Biochemist: How does a binder grip a site that mixes greasy side chains with acids and amides, spread over helices, strands and loops? That is the problem posed by this SMI1/KNR4 family protein from Planctomycetales.

The target sequence is: MSITDWYIAQFRDTLGEPLRASDGIPDSENDDQLGSRRIPTALRDYYRVAGNHWLNTNHNHLRPLSALETVDGYTIFMDENQVIVQWALRNSDREQDDPIVYQGQLTNSTHEWHPERYSFSRFIIAMWRWTLTGEDPE

The starting nanobody is: QVQLVEYGGGSVQAGGYLRLSCVASGSISSYDVMGWYRQAPGKERELVASISSSGRTNYADSVKGRFTISRDNAKNTVYLQMNSLKPEDTAVYYCAAVILGFPPKYYWGQGTQVTVSS

In silico complex, binder last:
């Protein structure tokens, strides 16, 4: 099962929020936003199928690809609603299809990152499940 | 669960200063982050300042250079020194204690009013 098929199934079956074509961002627009930045397949595929989904900014804020920011070897993709933490992918892992997500405490410069128990694809679905239900992801 | 009580709010003229205290019912060393938030009428609550258990700080741009967050673990107290106060700083100020995780867990105080008149 591809990572794209995983997202489609999870939105339909786990989240109860089936993806529509309008929820995705075309590859040409994503490429324009990324420029020369290289990102893992799991991240790229997510924006392709769900990059416009309302969950992305309902509570915690998923960054648009043009707003990805690299700090100390980590690329930040999500900001926490209460502004204490951020979530990122470690740049040294960018050749993996679906790397582990890291949580970092927001400081004037974020420089202590800790792994989450989830790869990006599992992380984003767990986060949205929590957003919809209030239940802990475990 | 920790209980947090804010003290030191009040009314002050622009250019003045106030020092807020947040007294915890338990050890503040047990929390990863302590913070001050504020909420003005008709606005969303915003982070003002935070301090980690290791002493690392973060400030909103609107208060940098004017406000200082500090902690006293022996007294289970977090402080916000507010200098050069402006009318825009008028808000209810809330203390928060945070345990990092997925997702982070927040414990909130009841708030203290700060009013800055021109």
């Amino acid at each position: 099962m591809s990572i794209t098929d995983w997202y489609i199934a999870q939105f339909r079956d786990t989240l109860g929020e089936p993806l529509r074509a309008s929820d995705g961002i075309p590859d040409s627009e994503n490429d324009d936003q990324l420029g020369s930045r290289r990102i893992p397949t799991a991240l790229r595929d997510y924006y392709r199928v769900a990059g416009n989904h309302w969950l992305n900014t309902n509570h915690n804020h998923l960054r648009p690809l043009s707003a990805l920011e690299t700090v100390d070897g980590y690329t930040i993709f999500m900001d926490e609603n209460q502004v204490i933490v951020q979530w990122a992918l470690r740049n040294s892992d960018r050749e993996q299809d679906d790397p582990i997500v890291y949580q970092g405490q927001l400081t004037n410069s974020t420089h202590e990152w800790h792994p989450e128990r989830y790869s990006f694809s599992r992380f984003i679905i767990a986060m949205w499940r929590w957003t919809l239900t209030g239940e802990d992801p475990e | 669960q920790v209980q947090l009580v804010e003290y030191g709010g009040g009314s002050v003229q622009a250019g003045g200063y106030l020092r807020l205290s947040c007294v915890a019912s338990g050890s503040i060393s047990s929390y990863d982050v302590m913070g001050w938030y504020r909420q003005a009428p008709g606005k969303e609550r915003e982070l003002v300042a935070s301090i980690s258990s290791s002493g690392r700080t973060n400030y909103a741009d609107s208060v940098k250079g004017r406000f200082t967050i500090s902690r006293d673990n022996a007294k289970n107290t977090v402080y916000l020194q507010m200098n050069s106060l402006k009318p825009e700083d008028t808000a209810v100020y809330y203390c928060a204690a945070v345990i990092l995780g997925f997702p982070p867990k927040y414990y909130w105080g009841q708030g203290t009013q700060v009013t800055v008149s021109s």

Structural biologist: It has to cover hydrophobic surface while leaving polar groups with partners. All structures and binding outcomes here are computed, not measured. Numbering is sequential along each chain, with no antibody scheme. Mutations are always in the binder, and each round is compared with the parent sequence, the best design so far.

Biochemist: Take phenylalanine in place of Leu100, a CDR3 residue resting on the target's Val85. Keep or toss?

Structural biologist: Toss; predicted binding worsens. The ring keeps Val85 and also reaches the target's Gln103, Gly104 and His114, so the contacts don't explain the loss. Touching more residues need not mean fitting better.

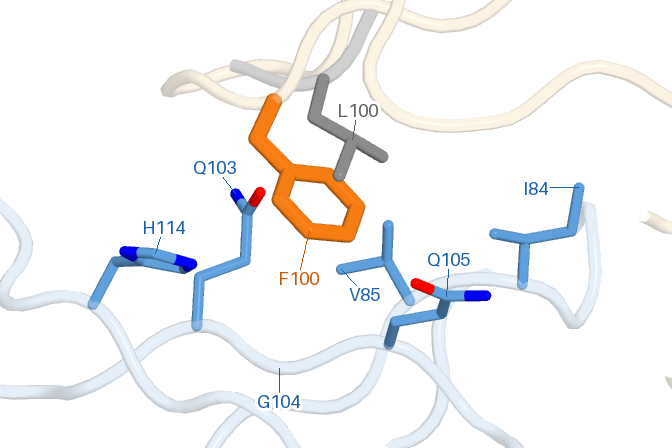
Phenylalanine in place of Leu100 near Val85, Gln103 and His114, with the old side chain gray, the new one orange and target residues blue. Only one of the repeated predictions is pictured each time, with dashes for its possible hydrogen bonds; a bond that most other predictions lack is treated as absent in the text.

Biochemist: Next, leucine in place of Phe102 and serine in place of Pro104. In the target, the phenylalanine touches Glu116, Tyr118, Phe123, Ala126, Met127 and Pro137, and the proline touches Glu80, Val85 and Trp87. Would you expect a looser hold?

Structural biologist: Yes, far looser in the prediction, with no reliable pose. Lost hydrophobic packing or a floppier CDR3 could be responsible.

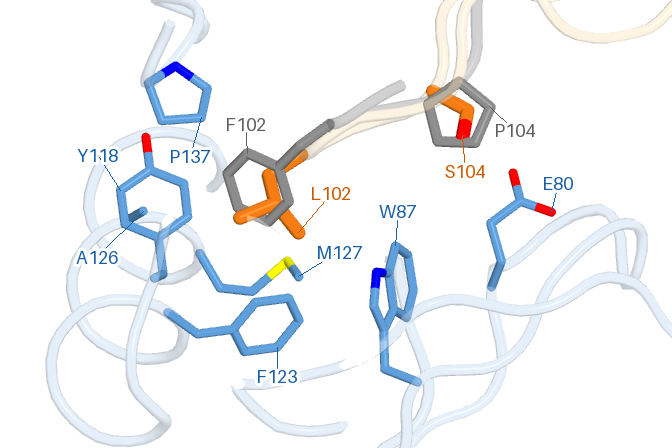
Leucine and serine in place of Phe102 and Pro104, with the target's Trp87, Tyr118 and Phe123.

Biochemist: Consider histidine in place of Gly101, whose backbone hydrogen-bonds to the target's Gln103, and lysine in place of Tyr106, which hydrogen-bonds to the target's Glu80 and lies against it, Gln82 and Ile84. Better or worse?

Structural biologist: Much worse, as modelled, and the binder cannot be placed confidently. Lysine might pair with Glu80 but lacks a flat packing face; the histidine could also be at fault.

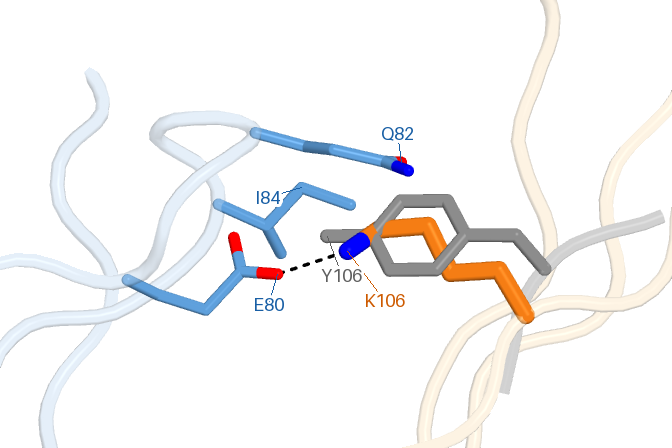
Lysine in place of Tyr106, with the target's Glu80, Gln82 and Ile84.

Biochemist: What is the net effect of threonine in place of Ser52, which grazes the target's Gln105 from CDR2, with lysine in place of Leu100, beside the target's Val85?

Structural biologist: A large predicted loss, without a dependable pose. A charge may be costly next to valine, though neither mutation is isolated.

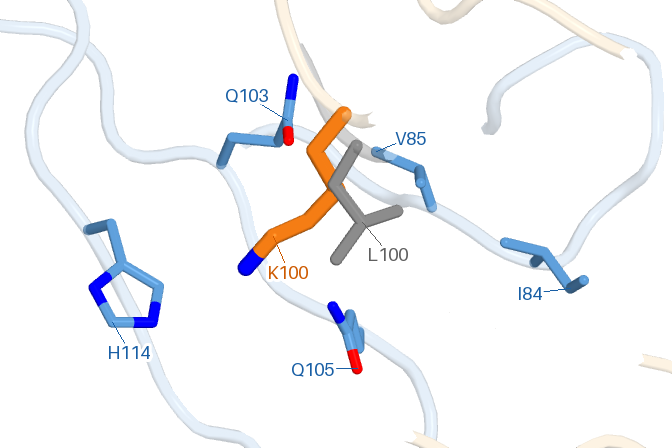
Lysine in place of Leu100, with the target's Ile84, Val85 and Gln103.

Biochemist: Now glutamine in place of Leu100, again at the target's Val85, and phenylalanine in place of Tyr106, the hydrogen-bond partner of its Glu80. Is that a gain-of-binding variant?

Structural biologist: No, it is expected to lose heavily, and its placement is uncertain. One mutation makes a greasy contact polar and the other removes a hydroxyl; either might matter.

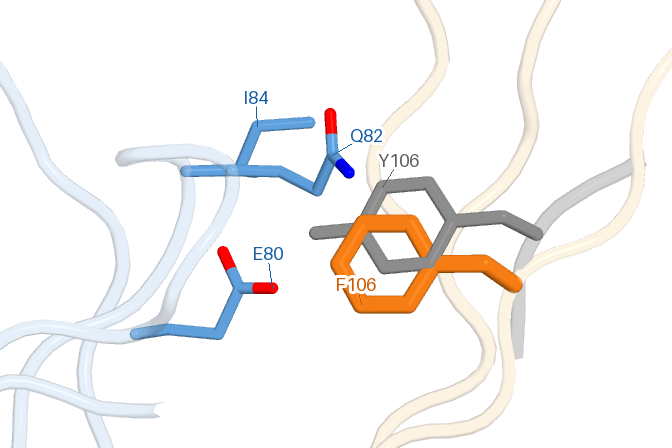
Phenylalanine in place of Tyr106, with the target's Glu80, Gln82 and Ile84.

Biochemist: Does leucine in place of Phe102 alone, in the patch around the target's Phe123, make the binder less effective?

Structural biologist: Yes, far less by prediction, with no trustworthy pose. This mutation suffices to undo the modelled complex in this parent sequence, probably because leucine fills the patch less fully than an aromatic ring.

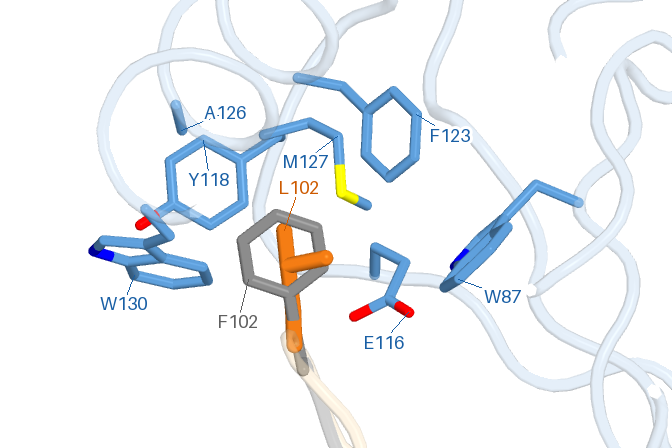
Leucine in place of Phe102, with the target's Tyr118, Phe123, Ala126 and Met127.

Biochemist: Try threonine in place of Val33, which meets the target's Ile84 and Gln105 from CDR1, with tyrosine in place of Phe102 in that same patch. Keep or toss?

Structural biologist: Toss; computed binding falls sharply and no convincing pose emerges. Both mutations bring a hydroxyl to largely hydrophobic contacts, where shedding its water may go unrepaid.

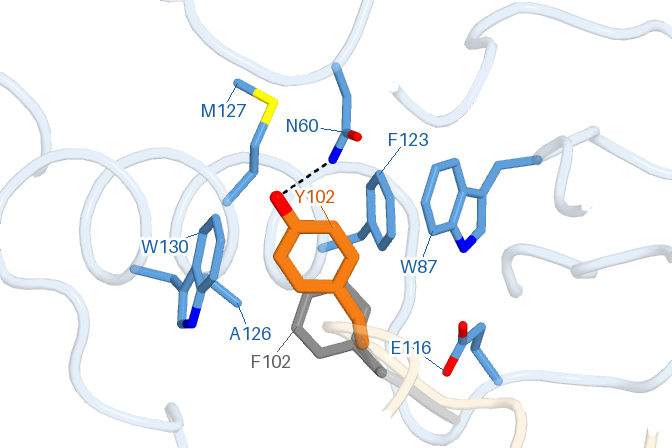
Tyrosine in place of Phe102, with the target's Trp87, Phe123 and Met127.

Biochemist: Would arginine in place of Pro103, which sits against the target's Trp130, loosen the hold?

Structural biologist: No, it is predicted to tighten it, and this becomes the parent sequence. Arginine still lies on Trp130, and its long chain may suit that broad ring. The binder's Asn58 gains a hydrogen bond to the target's Asn108 backbone, while the binder's Arg56, Phe102 and Pro104 lose contact with the target's Thr107, Glu116 and Val85, respectively. The benefit may therefore be partly indirect.

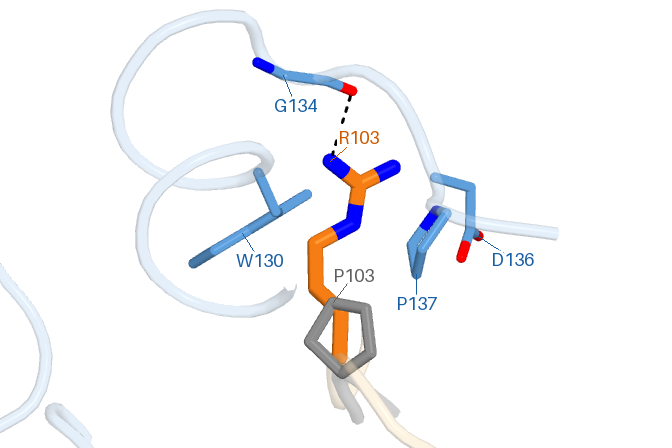
Arginine in place of Pro103, with the target's Trp130, Asp136 and Pro137.

Biochemist: Tell me how proline in place of Gly101 and arginine in place of Tyr106 fare. The old residues hydrogen-bond to the target's Gln103 and Glu80, respectively.

Structural biologist: Far worse, by prediction, with no credible pose. Proline could distort the loop's backbone, and arginine may not reproduce the tyrosine's fit.

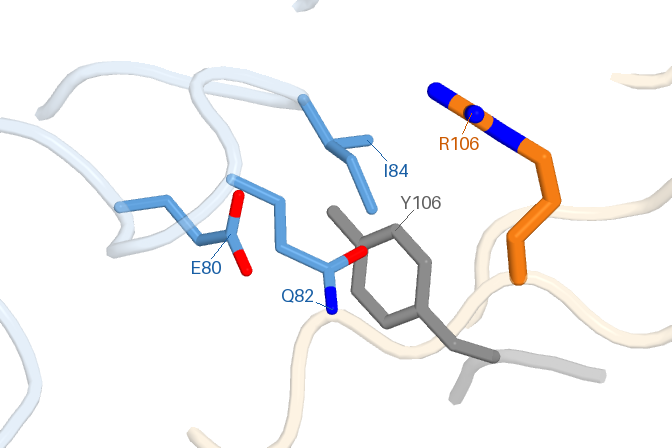
Arginine in place of Tyr106, with the target's Glu80, Gln82 and Ile84.

Biochemist: Then tyrosine in place of Asn58, which touches the target's Leu106 and Thr107 and hydrogen-bonds to its Asn108, plus isoleucine in place of Arg103, on its Trp130. Net effect?

Structural biologist: A predicted gain, and both enter the parent sequence. Tyr58 gives up the hydrogen bonds but lies against all three loop residues, while Ile103 covers the target's Met127 as well as Trp130. The binder's Pro104 regains Val85, and its Val98 leaves Ile84. Better hydrophobic coverage is a plausible cause, but the credit cannot be divided.

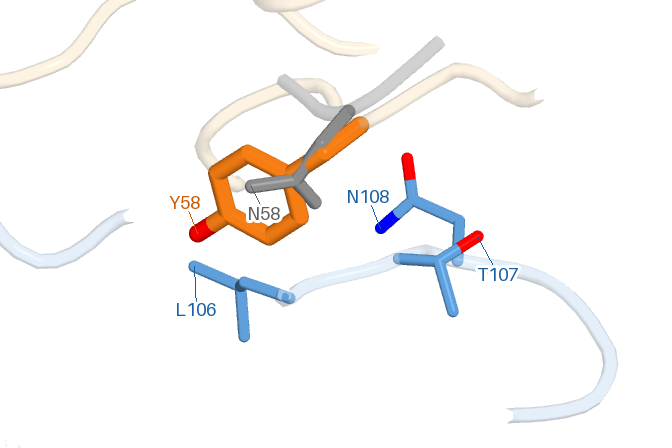
Tyrosine in place of Asn58, with the target's Leu106, Thr107 and Asn108.

Biochemist: What about phenylalanine in place of Tyr31, a CDR1 residue without steady target contact, and glutamate in place of Gly101, backbone-bonded to the target's Gln103? A gain-of-binding variant?

Structural biologist: Yes, as computed, and both are carried forward. Phe31 still has no steady contact, Glu101 keeps the backbone bond, and the binder's Pro104 picks up the target's Trp87. The contacts explain little, though glycine is evidently dispensable here.

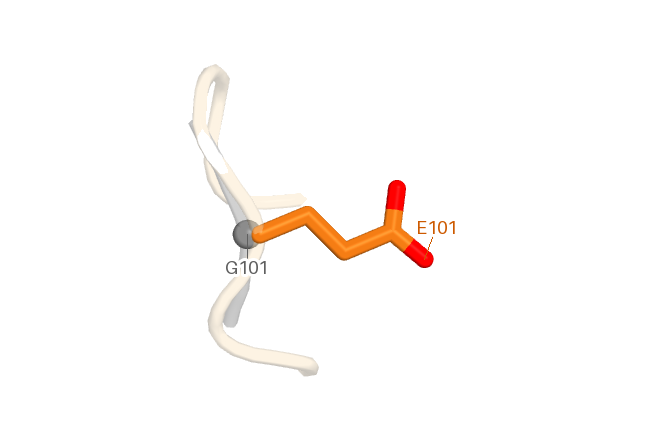
Glutamate in place of Gly101, with no target residue close enough to be drawn.

Biochemist: Does histidine in place of Tyr59, whose backbone hydrogen-bonds to the target's Asn108, make the binder less effective?

Structural biologist: No, it is predicted to be about equally effective, so the parent sequence stays. The bond persists, presumably because either residue supplies the same backbone atoms.

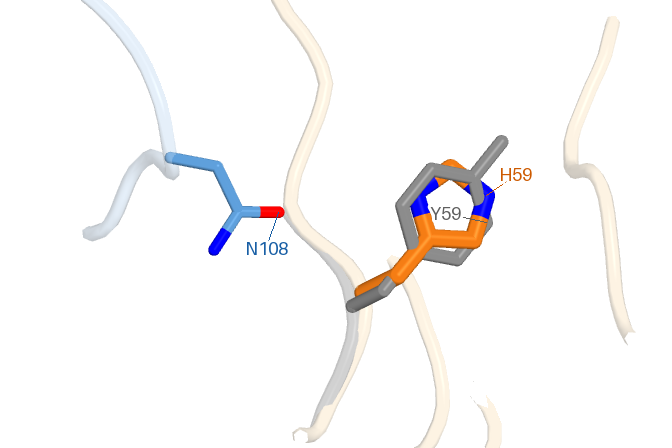
Histidine in place of Tyr59, with the target's Asn108.

Biochemist: Take aspartate in place of Ser52, which brushes the target's Gln105, and methionine in place of Leu100, now only skimming the target's Val85, Gln103 and Gln105. Keep or toss?

Structural biologist: Either; predicted binding hardly moves, and the parent sequence stands. Asp52 hydrogen-bonds to Gln105, and Met100 settles against all three residues and the target's Gly104. But the binder's Glu101 now lies near the target's Asp136, and repulsion may offset those additions.

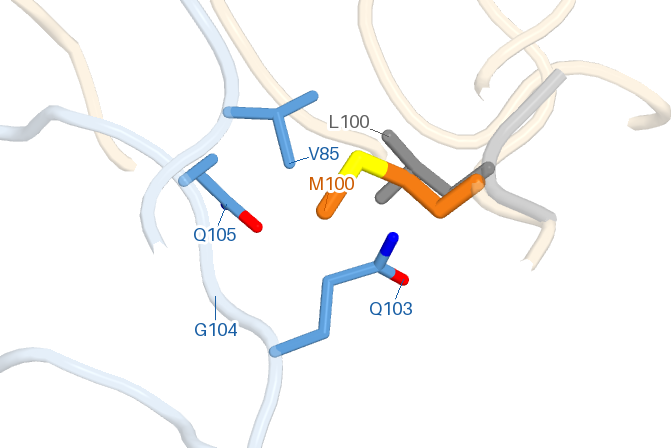
Methionine in place of Leu100, with the target's Val85, Gln103, Gly104 and Gln105.

Biochemist: Would the hold loosen with tryptophan in place of Phe102, in the target's Phe123 patch, and threonine in place of Tyr106, against its Glu80 and Gln82?

Structural biologist: Yes, greatly, in the model. Trp102 keeps the patch, adds the target's Trp130 and makes a backbone bond to its Gln103, but Thr106 has no steady contact. The binder's Val98 regains Ile84, its Leu47 loses Val83, and its Glu101 nears Asp136. Losing the tyrosine is a likely cause, though tryptophan's bulk may contribute.

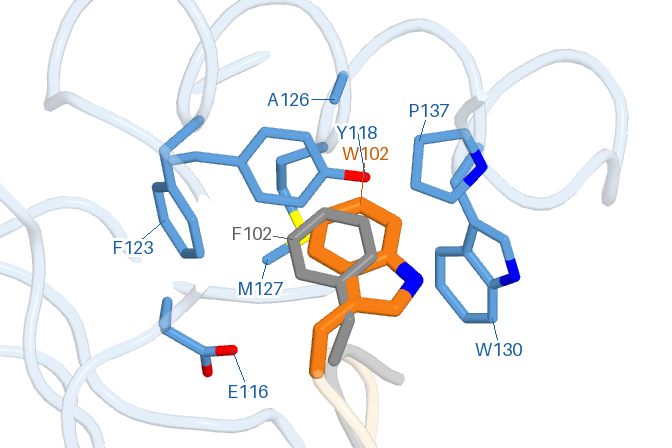
Tryptophan in place of Phe102, with the target's Tyr118, Phe123, Met127 and Trp130.

Biochemist: Is binding better or worse with tryptophan in place of Pro104, which nestles against the target's Glu80, Val85 and Trp87?

Structural biologist: Much worse, according to the prediction. Tryptophan touches Val85 and the target's Gln103 but abandons Glu80 and Trp87. The binder's Trp108 loses Gln82, although its Ser50 and Tyr106 pick up Ile84. Proline's compact, rigid ring probably fits this spot and shapes the loop.

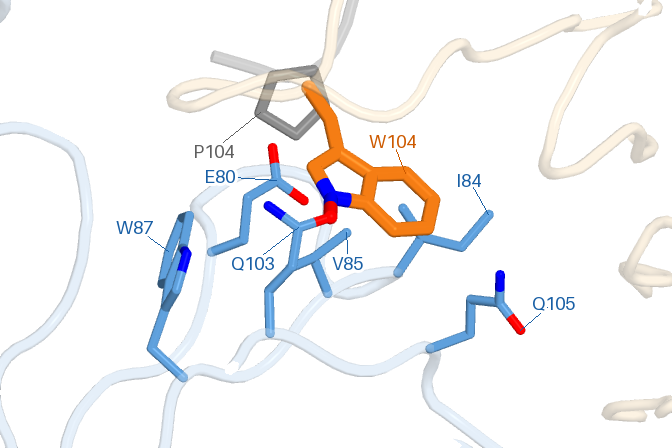
Tryptophan in place of Pro104, with the target's Glu80, Val85, Trp87 and Gln103.

Biochemist: What is the net effect of leucine in place of Phe102, in the target's Phe123 patch, with aspartate in place of Ile103, on its Met127 and Trp130?

Structural biologist: A predicted loss, though leucine does yield a pose this round, keeping the patch except for Pro137. Asp103 retains Met127 and hydrogen-bonds to the target's His59 and Asn60, but leaves Trp130. The binder's Leu100 and Tyr106 add contacts with Gln105 and Ile84, respectively. These gains apparently cannot repay the lost hydrophobic coverage.

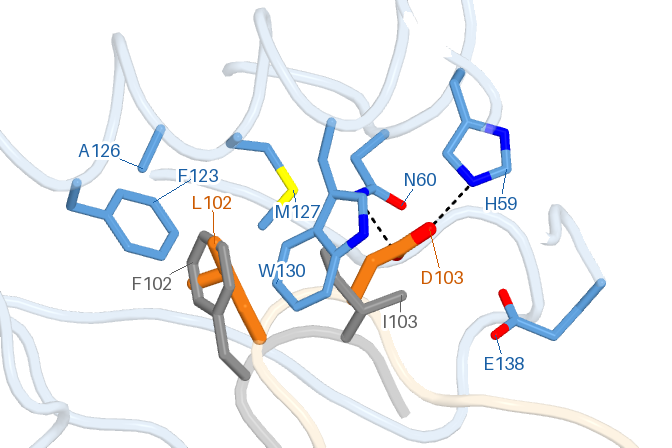
Leucine and aspartate in place of Phe102 and Ile103, with the target's His59, Asn60, Phe123, Met127 and Trp130.

Biochemist: And threonine in place of Ile103, on the target's Met127 and Trp130, with arginine in place of Tyr106, at its Glu80 and Gln82? A gain-of-binding variant?

Structural biologist: No, it is expected to lose a great deal. Yet Thr103 keeps both contacts and hydrogen-bonds to Trp130, while Arg106 touches Gln82 and forms a salt bridge with Glu80. These polar bonds may be worth less than the packing they replace, and the binder's Glu101 again approaches the target's Asp136.

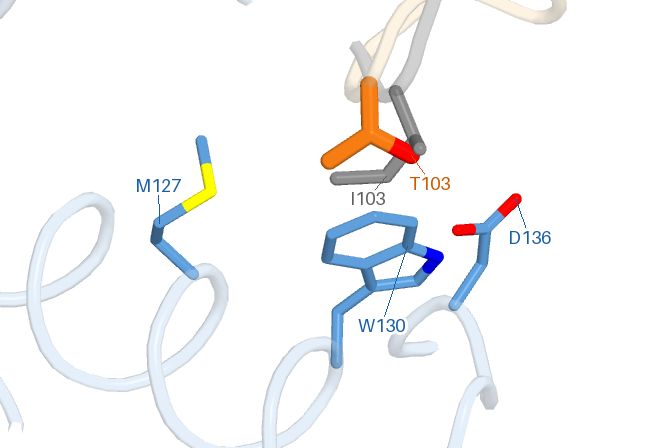
Threonine in place of Ile103, with the target's Met127, Trp130 and Asp136.

Biochemist: Which design comes out best overall?

Structural biologist: The one carrying Phe31, Tyr58, Glu101 and Ile103. It is predicted to bind far better than the start, with a confidently modelled interface.

Its sequence is: QVQLVEYGGGSVQAGGYLRLSCVASGSISSFDVMGWYRQAPGKERELVASISSSGRTYYADSVKGRFTISRDNAKNTVYLQMNSLKPEDTAVYYCAAVILEFIPKYYWGQGTQVTVSS

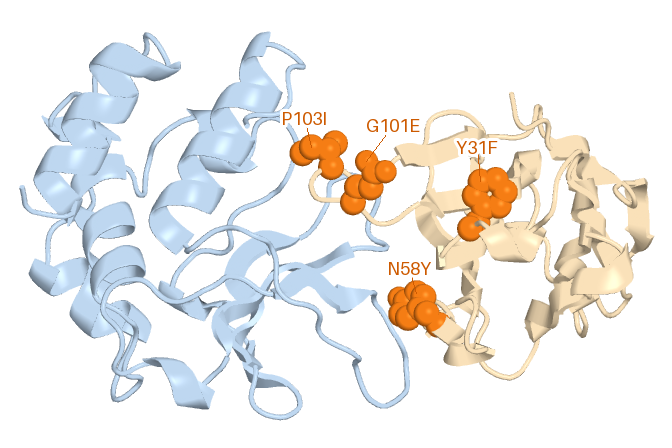
The final complex, with the target pale blue, the binder pale orange and side chains that differ from the start as orange spheres.

Biochemist: So what does this target want from a binder?

Structural biologist: The predictions favor a largely hydrophobic CDR3: phenylalanine at 102 against the target's Tyr118, Phe123, Ala126, Met127 and Pro137, a side chain such as isoleucine at 103 covering Met127 and Trp130, and proline at 104 beside Val85 and Trp87. They favor tyrosine at 106, packing and hydrogen-bonding at Glu80; every variant replacing it fares far worse, although each carries another mutation.

Around that core, the binder's Tyr58 lies on the target's Leu106 and Thr107, its Arg56 pairs with Glu112, and its positions 57, 59 and 101 bond through the backbone. The binder's Val33 and framework residues Tyr37, Arg45, Leu47 and Trp108 together hold the target's Gln82 to Ile84.

The predictions argue against leucine at 102, tryptophan at 104 and phenylalanine at 100. Less certainly, they disfavor polar side chains at 100, small polar ones at 103, and an acid crowding the target's Asp136.